Side-chain replacements in a minibinder to restriction endonuclease subunit R

The starting design was a helical minibinder of 76 residues, modelled against restriction endonuclease subunit R from Bacteroidota (the sequence used may represent a single domain). All structures and outcomes described here were computed, and none was measured.

Target sequence: MQLNFDNFNFQVKTENNRNIIFDIVRKKYVELTPEEWVRQHCLHQLIKNGFPPGRISVERNLPNSKKRYDVAYLNAEGKPSLLVECKAPKVVISQKTLNQVAGYISLWDVPNILLTNGLHHYFFSRINNKLEIVQEFPAISRISD

Starting binder sequence: MSMIEALKEFLKKAEENGVSDEEFAEEFEEFIDDYLSDSSLSSLDEEDAEAIAFLLDFGFDADEVVEALLKLRESQ

Predicted starting complex, target first:
């Protein structure tokens, strides 16, 4: 299945009848699932779009938080400024669900949010205190400190 | 246990158990029927449950999600 990302080279191999993929941020092989395929594409795309690899975290606790996030970009102050949730490509994200998510997060002062299934990218960003949903993968220039 | 506390506990358990969006939606609707049928929250549906699951995945806690639920339902 062709995902809606630029083309990248991945390190994939088979071990004990399981496919594994090299995670360029965590520097280790992880099990290759449909969701992981999307996540690895996201990591490559983020780096190409200007996000420094040293500020990207994958499935770990953020500073001063017990919460674990799928993918996060931390700004120069060490605070999350982009949160990414990756879903498998066959997961459908309906417009009604997108509207509900936007409604809920509009009530808070939150970082930028990217929800993606690898085929569709929904970038939730606050511009002039107004939440906007843009159907594209963000570049670092879209992320304010 | 208040209705709000029960809802928070439900959301925390769902986050810890890592259920699928479909399983969460079914469990959420059952919880709403059992606990919140007399409230403005009784009309929450599958898309609300899916949105809540995404919010929990983004690291919003149960308190934040419940506050948003109540505010959005009041505005309808």
């Amino acid at each position: 299945m062709q995902l809606n990302f630029d083309n990248f080279n991945f390190q994939v191999k088979t071990e004990n009848n399981r496919n594994i993929i090299f995670d360029i941020v965590r520097k280790k092989y992880v099990e290759l699932t449909p969701e992981e395929w999307v996540r690895q594409h996201c990591l490559h795309q983020l780096i190409k779009n200007g996000f420094p690899p040293g500020r990207i975290s994958v499935e770990r606790n953020l500073p001063n938080s017990k919460k674990r996030y799928d993918v996060a970009y931390l700004n120069a102050e060490g605070k999350p400024s982009l949160l990414v949730e990756c879903k498998a490509p066959k997961v459908v994200i309906s417009q009604k669900t997108l509207n509900q998510v936007a409604g809920y997060i509009s009530l808070w002062d939150v970082p930028n949010i990217l929800l993606t299934n690898g085929l569709h990218h929904y970038f939730f960003s606050r511009i002039n205190n107004k939440l906007e949903i843009v159907q594209e993968f963000p570049a670092i220039s879209r992320i304010s400190d | 246990m208040s209705m709000i506390e029960a809802l928070k506990e439900f959301l925390k358990k769902a986050e810890e158990n890592g259920v699928s969006d479909e399983e969460f939606a079914e469990e959420f609707e059952e919880f709403i029927d059992d606990y919140l049928s007399d409230s403005s929250l009784s009309s929450l549906d599958e898309e609300d449950a899916e949105a809540i699951a995404f919010l929990l995945d983004f690291g919003f806690d149960a308190d934040e999600v419940v506050e948003a639920l109540l505010k959005l339902r009041e505005s309808q």

The binder presented its third and fourth helices to the target. Its Ala51, Leu55, Ala68, Leu69 and Leu72 surrounded Tyr104 on a target helix, and its Asp48 hydrogen-bonded to that tyrosine. Binder Phe54 and Phe58 reached the target's strands, while binder Glu47 and Asp57 formed salt bridges with target Lys96 and Lys87, respectively. Each design below was made from the best sequence up to that point, called the parent sequence. All replacements were in the binder.

The first design had isoleucine in place of Phe58, methionine in place of Ala68 and valine in place of Leu69. Phe58 had rested on target Glu85, Ile113 and Leu115, Ala68 on target Tyr104 and Trp108, and Leu69 on Tyr104. This design was a better predicted binder and became the parent sequence. Ile58 gave up Leu115, Val69 stayed on the tyrosine, and Met68 additionally reached target Ile105. Elsewhere, binder Asp21 gained a salt bridge to target Lys87, and binder Phe60 left Trp108. The long, flexible methionine may have filled hydrophobic space that alanine left open, although its contribution was not isolated.

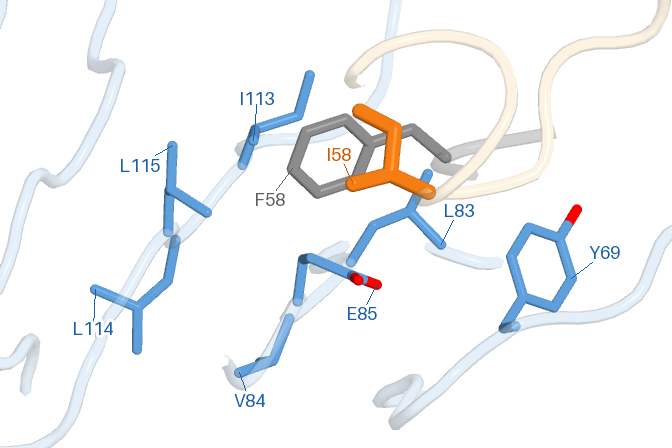
Isoleucine in place of Phe58 near target Leu83, Glu85, Ile113 and Leu115, with the old side chain gray, the new one orange and target residues blue. Only one of the repeated predictions is pictured each time, with dashes for its possible hydrogen bonds; the text follows the consensus of the predictions, so the two can differ.

The second design had tyrosine in place of Phe60, aspartate in place of Glu67 and isoleucine in place of Leu72. On the target, Phe60 had touched Val110, Glu67 had touched Trp108, and Leu72 had covered Gly103 and Tyr104. The combination was predicted to be strongly deleterious and was dropped. No reliable binding mode emerged. A hydroxyl added beside a hydrophobic patch was one possible cause, but any of the replacements could have been responsible.

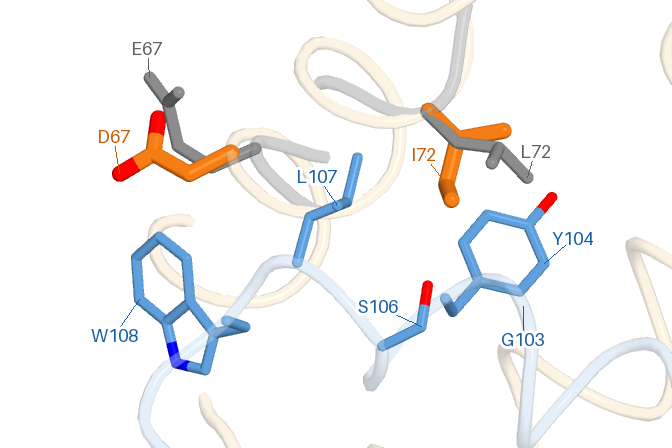
Isoleucine in place of Leu72 and aspartate in place of Glu67, with target Gly103, Tyr104, Leu107 and Trp108.

Next came tyrosine in place of Leu11, which had no persistent target contact, and isoleucine in place of Glu50, which lay against target Thr97 and hydrogen-bonded to it. The pair was expected to reduce affinity, so the parent sequence was retained. Ile50 still touched Thr97 but could not form the hydrogen bond, and Tyr11 did not engage the target. Binder Phe54 shifted from target Val101 to Ile93, binder Ile58 reached target Leu83, and the Asp21 salt bridge disappeared. Either the lost polar contacts or a bulky ring in the binder's first helix might have been costly.

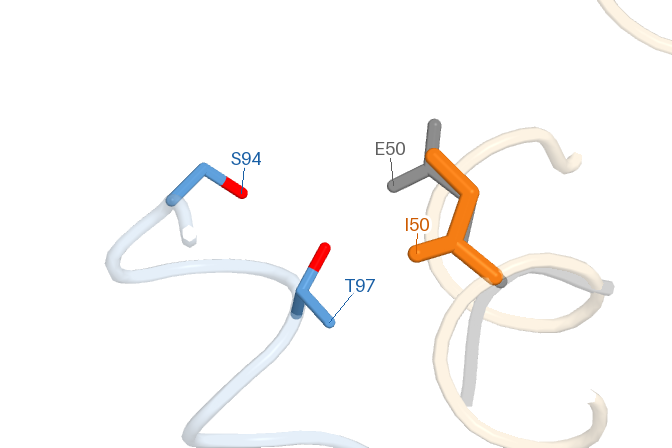
Isoleucine in place of Glu50, beside target Ser94 and Thr97.

Another design combined arginine in place of Glu47, glutamine in place of Glu64 and isoleucine in place of Leu72. Glu47 had leaned on target Lys96, Glu64 had formed a salt bridge with target Lys67, and Leu72 had met target Gly103 and Tyr104. It was a poorer predicted binder and was set aside. Arg47 only grazed target Lys96 and Gln100, Gln64 turned to target Trp108, and Ile72 kept the leucine's partners. Removing acidic groups near the target's lysines probably outweighed a new backbone hydrogen bond from binder Leu56 to Lys67.

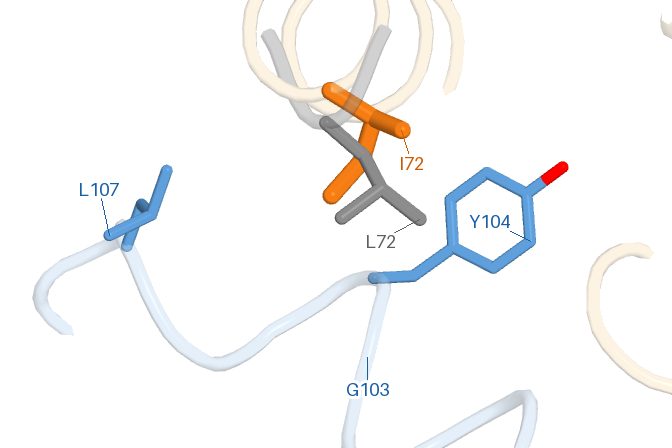
Isoleucine in place of Leu72, with target Gly103, Tyr104 and Leu107.

Glutamate was then put in place of Phe60, phenylalanine in place of Glu64 and serine in place of Glu67, altering the partners of target Val110, Lys67 and Trp108, respectively. The result was expected to be a much weaker binder and was not kept. It could not be placed on the target with confidence. Putting a charge at a hydrophobic contact while removing a salt bridge was a plausible explanation.

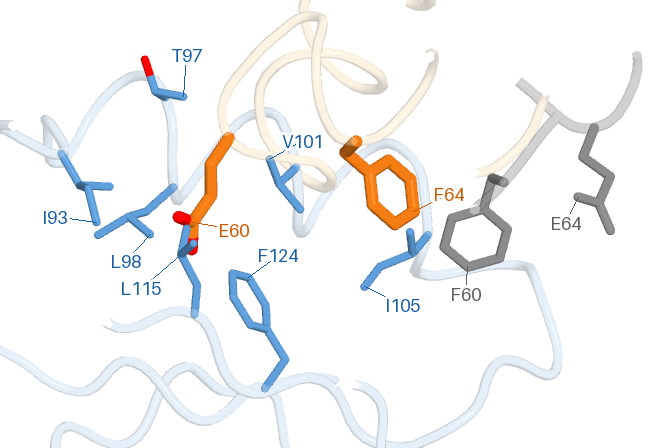
Glutamate in place of Phe60 and phenylalanine in place of Glu64, superimposed on the parent pose, with target Ile93, Val101, Ile105 and Phe124 among the residues drawn.

The sixth design had leucine in place of Phe60, the loop residue on target Val110, and tyrosine in place of Ser75, which only brushed target Leu107. These replacements were expected to reduce affinity greatly and were discarded. The modelled complex was too uncertain to assign contacts. Every replacement of Phe60 had now accompanied such uncertainty, suggesting a need for its nonpolar ring, although none was made alone.

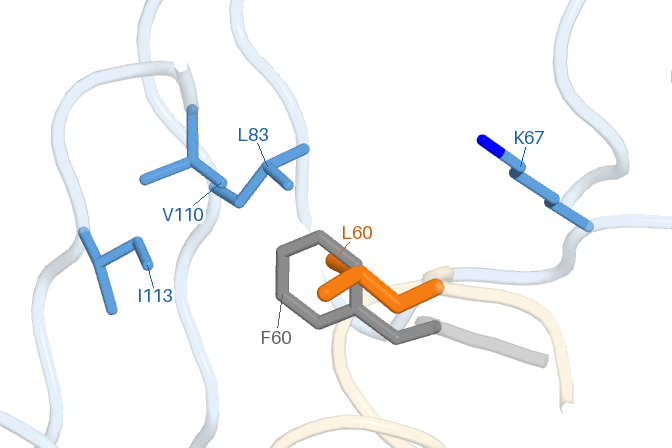
Leucine in place of Phe60, among target Lys67, Leu83, Val110 and Ile113.

The following design carried isoleucine in place of both Glu50 and Phe54, with alanine in place of Glu74. Glu50 had hydrogen-bonded to target Thr97, Phe54 had rested on target Val101, and Glu74 had no lasting target contact. The set was expected to enhance affinity, and all three replacements entered the parent sequence. Ile50 lay on Thr97, Ile54 touched both Val101 and target Leu115, and binder Ile58 reached target Leu83. Ala74 remained off the interface. The compact isoleucine at position 54 may have fitted better between the target's helix and strands. Since Ile50 had also appeared in a poorer design, its own effect remained unclear.

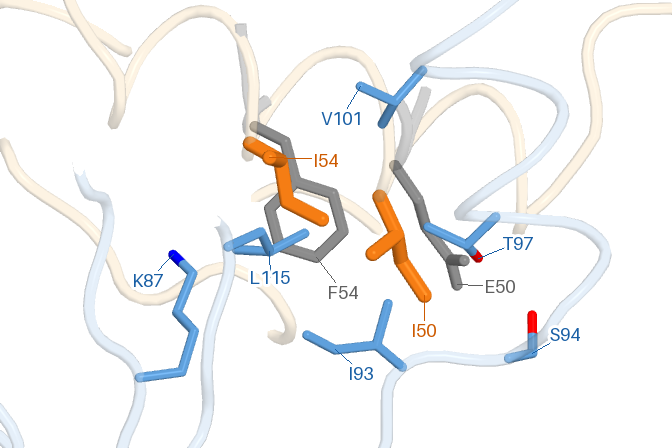
Isoleucines in place of Phe54 and Glu50, with target Thr97, Val101 and Leu115.

Within the third helix, asparagine was tried in place of Asp48, with leucine in place of both Ala51 and Ile54. Asp48 had hydrogen-bonded to target Gln100 and Tyr104, Ala51 had nestled against those residues and Val101, and Ile54 had contacted target Val101 and Leu115. This was a far poorer predicted binder, and the parent sequence stood. No dependable pose was obtained. The close surroundings of Ala51 may have left no room for leucine, though the other replacements could also have contributed.

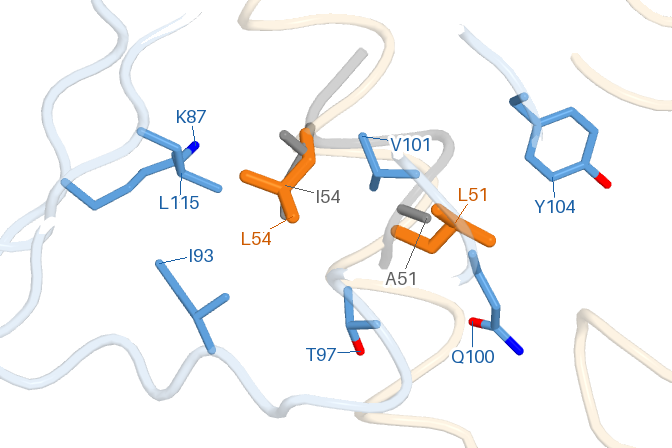
Leucines in place of Ile54 and Ala51, with target Gln100, Val101, Tyr104 and Leu115.

The ninth design had tyrosine in place of Glu47, then salt-bridged to target Lys96, and tryptophan in place of Gly59, a loop residue in marginal contact with target Lys67 and Arg68. The pair was predicted to be highly deleterious and was rejected. The binder's position was left unresolved. Tyrosine could not preserve the charge pairing, and tryptophan may have crowded the target or distorted a turn suited to glycine.

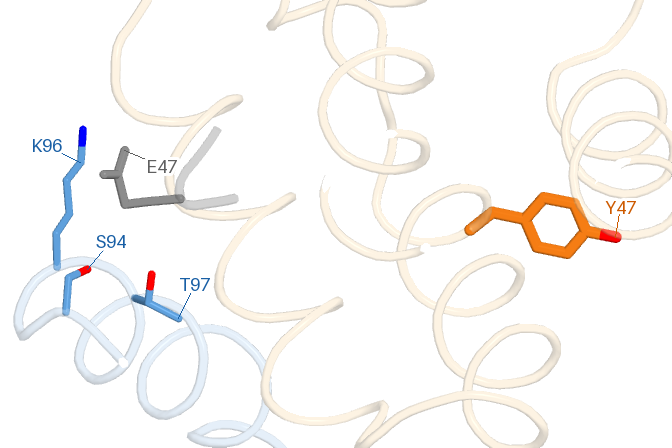
Tyrosine in place of Glu47, overlaid on the parent pose, near target Ser94, Lys96 and Thr97.

Aspartate in place of Glu47 was next combined with phenylalanine in place of both Ile58 and Val69. Glu47 had paired with target Lys96, Ile58 had lain across target Leu83, Glu85 and Ile113, and Val69 had touched target Tyr104. The design was expected to be a much weaker binder and was not carried forward. Yet Asp47 kept the salt bridge and added hydrogen bonds to target Ser94 and Thr97, Phe58 added target Val84 and Leu115, and Phe69 stayed on Tyr104. Binder Asp48 lost its hydrogen bond to target Gln100. These contacts did not readily explain so large a decline, although the larger rings may have strained the fit.

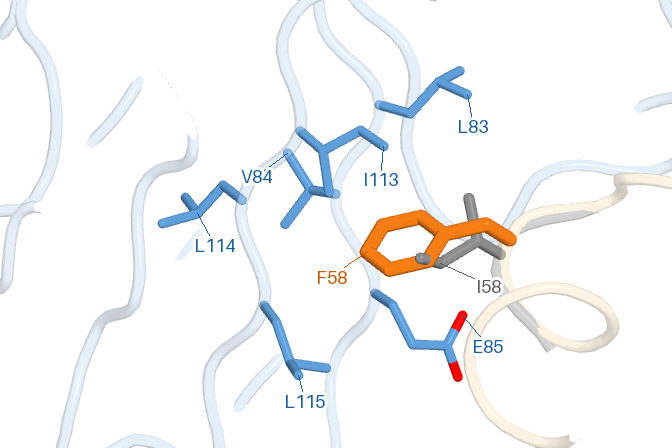
Phenylalanine in place of Ile58, with target Leu83, Val84, Glu85, Ile113 and Leu115.

A further design had lysine in place of Ala53, which lacked a stable target contact, and alanine in place of Leu72, which covered target Gly103 and Tyr104. The pair was predicted to be beneficial and was adopted into the parent sequence. Lys53 found no steady partner, and Ala72 retained only Tyr104. The contacts did not account for the gain, which might have reflected less crowding or an effect on the binder's own helices.

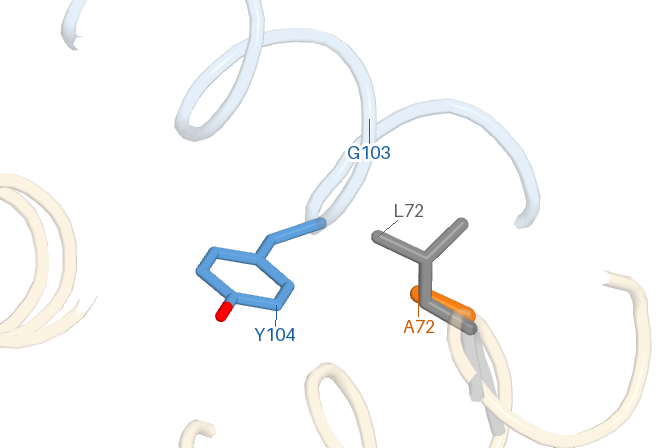
Alanine in place of Leu72, beside target Gly103 and Tyr104.

The twelfth design had glutamine in place of Asp45, arginine in place of Ile58 and tyrosine in place of Ser75. Asp45 had formed a salt bridge with target Lys96, Ile58 had covered target Leu83, Glu85 and Ile113, and Ser75 had no regular partner. The replacements were expected to reduce affinity sharply, and none was kept. Gln45 hydrogen-bonded to Lys96, and Tyr75 stayed free. Arg58 paired with Glu85, hydrogen-bonded to the backbone of target Arg68 and touched target Trp108, but left Leu83 and Ile113. Binder Ile54 also lost target Val101 and Leu115, and binder Asp48 lost target Gln100. The new polar contacts apparently could not compensate for the disrupted hydrophobic packing.

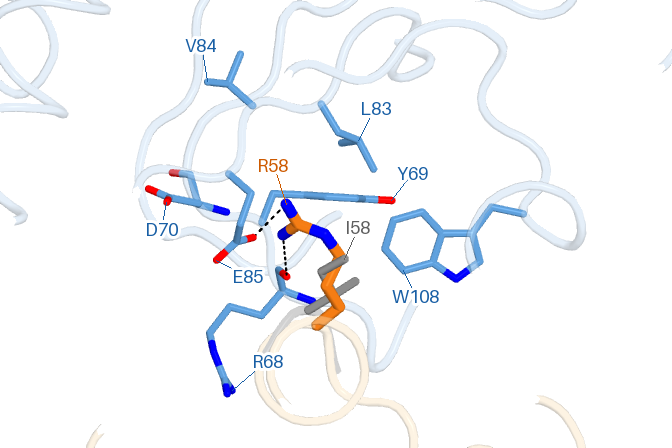
Arginine in place of Ile58, with the parent binder laid onto the new pose, near target Arg68, Leu83, Glu85 and Trp108.

Glutamate was then introduced in place of both Lys13 and Asp34, with tyrosine in place of Glu46. None of the original residues had consistently touched the target. The set was predicted to be roughly neutral, and the parent sequence was unchanged. The new side chains also stayed clear of the target, which probably explained the tolerance, although binder Lys53 came near the like charge of target Lys87.

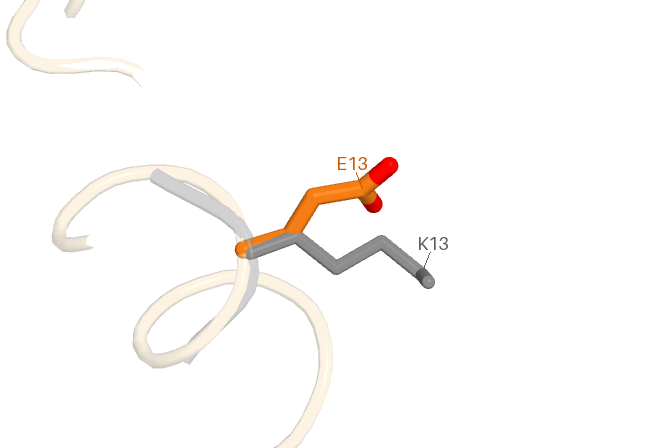
Glutamate in place of Lys13, with no target residue near enough to be drawn.

Another design had glutamate in place of Ser39, a loop residue without a steady target partner, and isoleucine in place of Leu44, which skimmed target Tyr104. It was a poorer predicted binder and was dropped. Neither new residue held a target contact, and binder Lys53 again approached target Lys87. Since that approach had also occurred in the neutral design, the contacts offered little explanation. The binder's loop may have been disturbed.

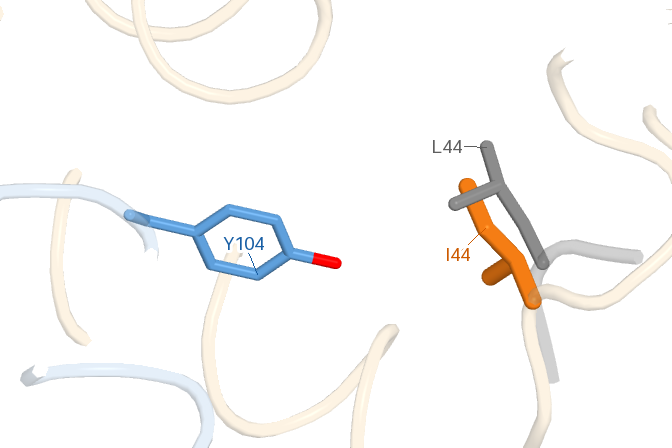
Isoleucine in place of Leu44, near target Tyr104.

Phenylalanine in place of Ile54 and alanine in place of Met68 restored two starting residues. Ile54 had touched target Val101 and Leu115, and Met68 had spanned target Tyr104, Ile105 and Trp108. The reversion was predicted to be strongly deleterious and was not retained. Phe54 added target Glu85 and Ile113, whereas Ala68 no longer reached Ile105. Binder Ile58 lost target Leu83, binder Phe60 lost Ile113, and both Phe60 and binder Glu64 moved onto Trp108. The ring may have displaced its neighbours while alanine left a gap. This supported the value of Ile54, Met68 or both, without separating them.

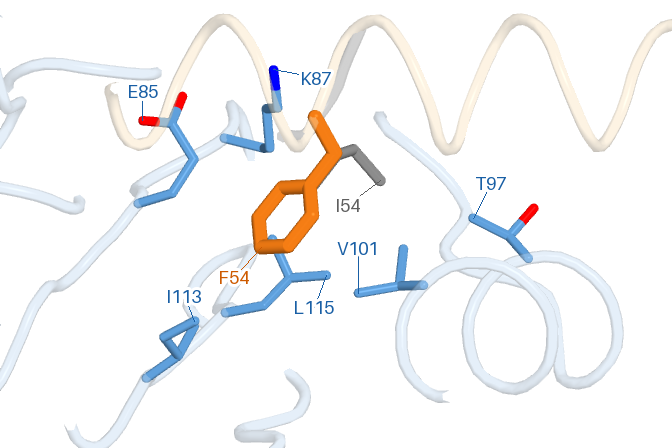
Phenylalanine in place of Ile54, with target Glu85, Val101, Ile113 and Leu115.

The next design had glutamine in place of both Ala51 and Met68, with isoleucine in place of Ala72. All had bordered target Tyr104, with Ala51 also against target Gln100 and Val101, and Met68 against target Ile105 and Trp108. It was expected to be a far weaker binder, leaving the parent sequence as it was. No trustworthy arrangement of the complex was found. Added bulk and polar amides were probably ill suited to the close, largely nonpolar packing around the tyrosine.

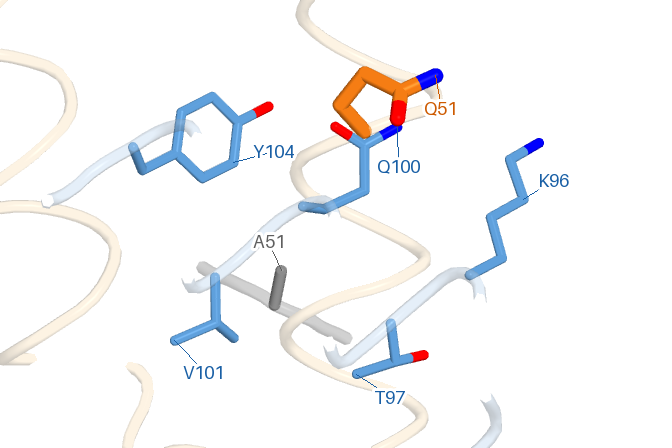
Glutamine in place of Ala51, superimposed on the parent pose, with target Gln100, Val101 and Tyr104.

Methionine was tried in place of Ile58, together with isoleucine in place of Val69 and lysine in place of Leu70. Ile58 had contacted target Leu83, Glu85 and Ile113, Val69 had met target Tyr104, and Leu70 had no sustained target contact. The set was expected to reduce affinity and was not adopted. Met58 ceded Leu83 to binder Phe60, Ile69 kept Tyr104, and Lys70 stayed off the target, while binder Gly59 gained a backbone hydrogen bond with target Arg68. Methionine may have fitted the strands less snugly, or the loss of Leu70 may have weakened the binder's own packing.

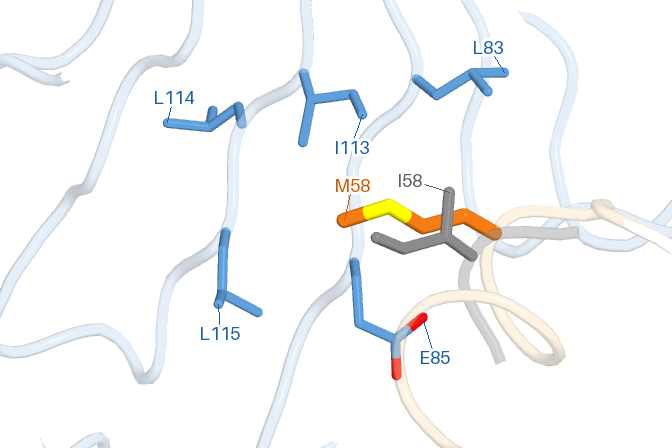
Methionine in place of Ile58, with target Leu83, Glu85, Ile113 and Leu115.

The best design overall was the one that introduced Lys53 and Ala72, and it inherited Ile50, Ile54, Ile58, Met68, Val69 and Ala74. It was a far better predicted binder than the starting design, and its interface was modelled with confidence.

Final binder sequence: MSMIEALKEFLKKAEENGVSDEEFAEEFEEFIDDYLSDSSLSSLDEEDAIAIKILLDIGFDADEVVEMVLKARASQ

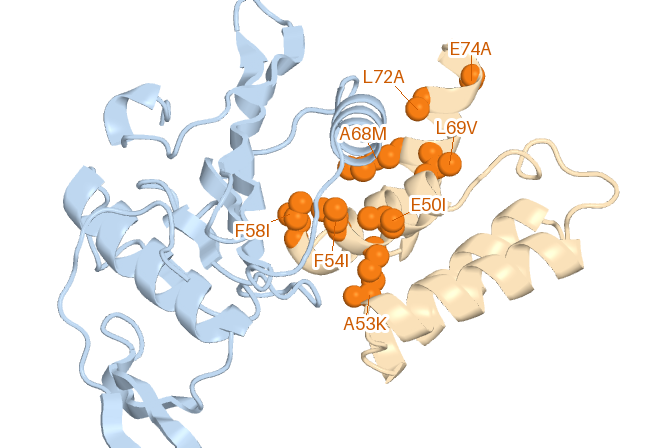
The whole final complex, with the target pale blue, the binder pale orange and the side chains that differ from the start shown as orange spheres.

Taken together, the predictions favored a close-fitting hydrophobic face bordered by acidic residues, although every preference was inferred from combined replacements. Around target Tyr104, they favored alanine at binder positions 51 and 72, aliphatic Leu55 and Val69, the hydrogen-bonding Asp48, and a methionine at 68 long enough to reach target Ile105. Toward target Val101 and the strands bearing Leu83, Ile113 and Leu115, they favored isoleucine at binder positions 54 and 58, with Gly59 and Phe60 preserved in the adjoining loop. At the edges, the favored binder kept Asp45 and Glu47 near target Lys96, Asp21 and Asp57 near target Lys87, and Glu64 near target Lys67. The predictions argued against enlarging binder position 51, placing phenylalanine at 54, 58 or 69, putting charged or polar groups at 58, 60 or 68, and removing acids that faced the target's lysines.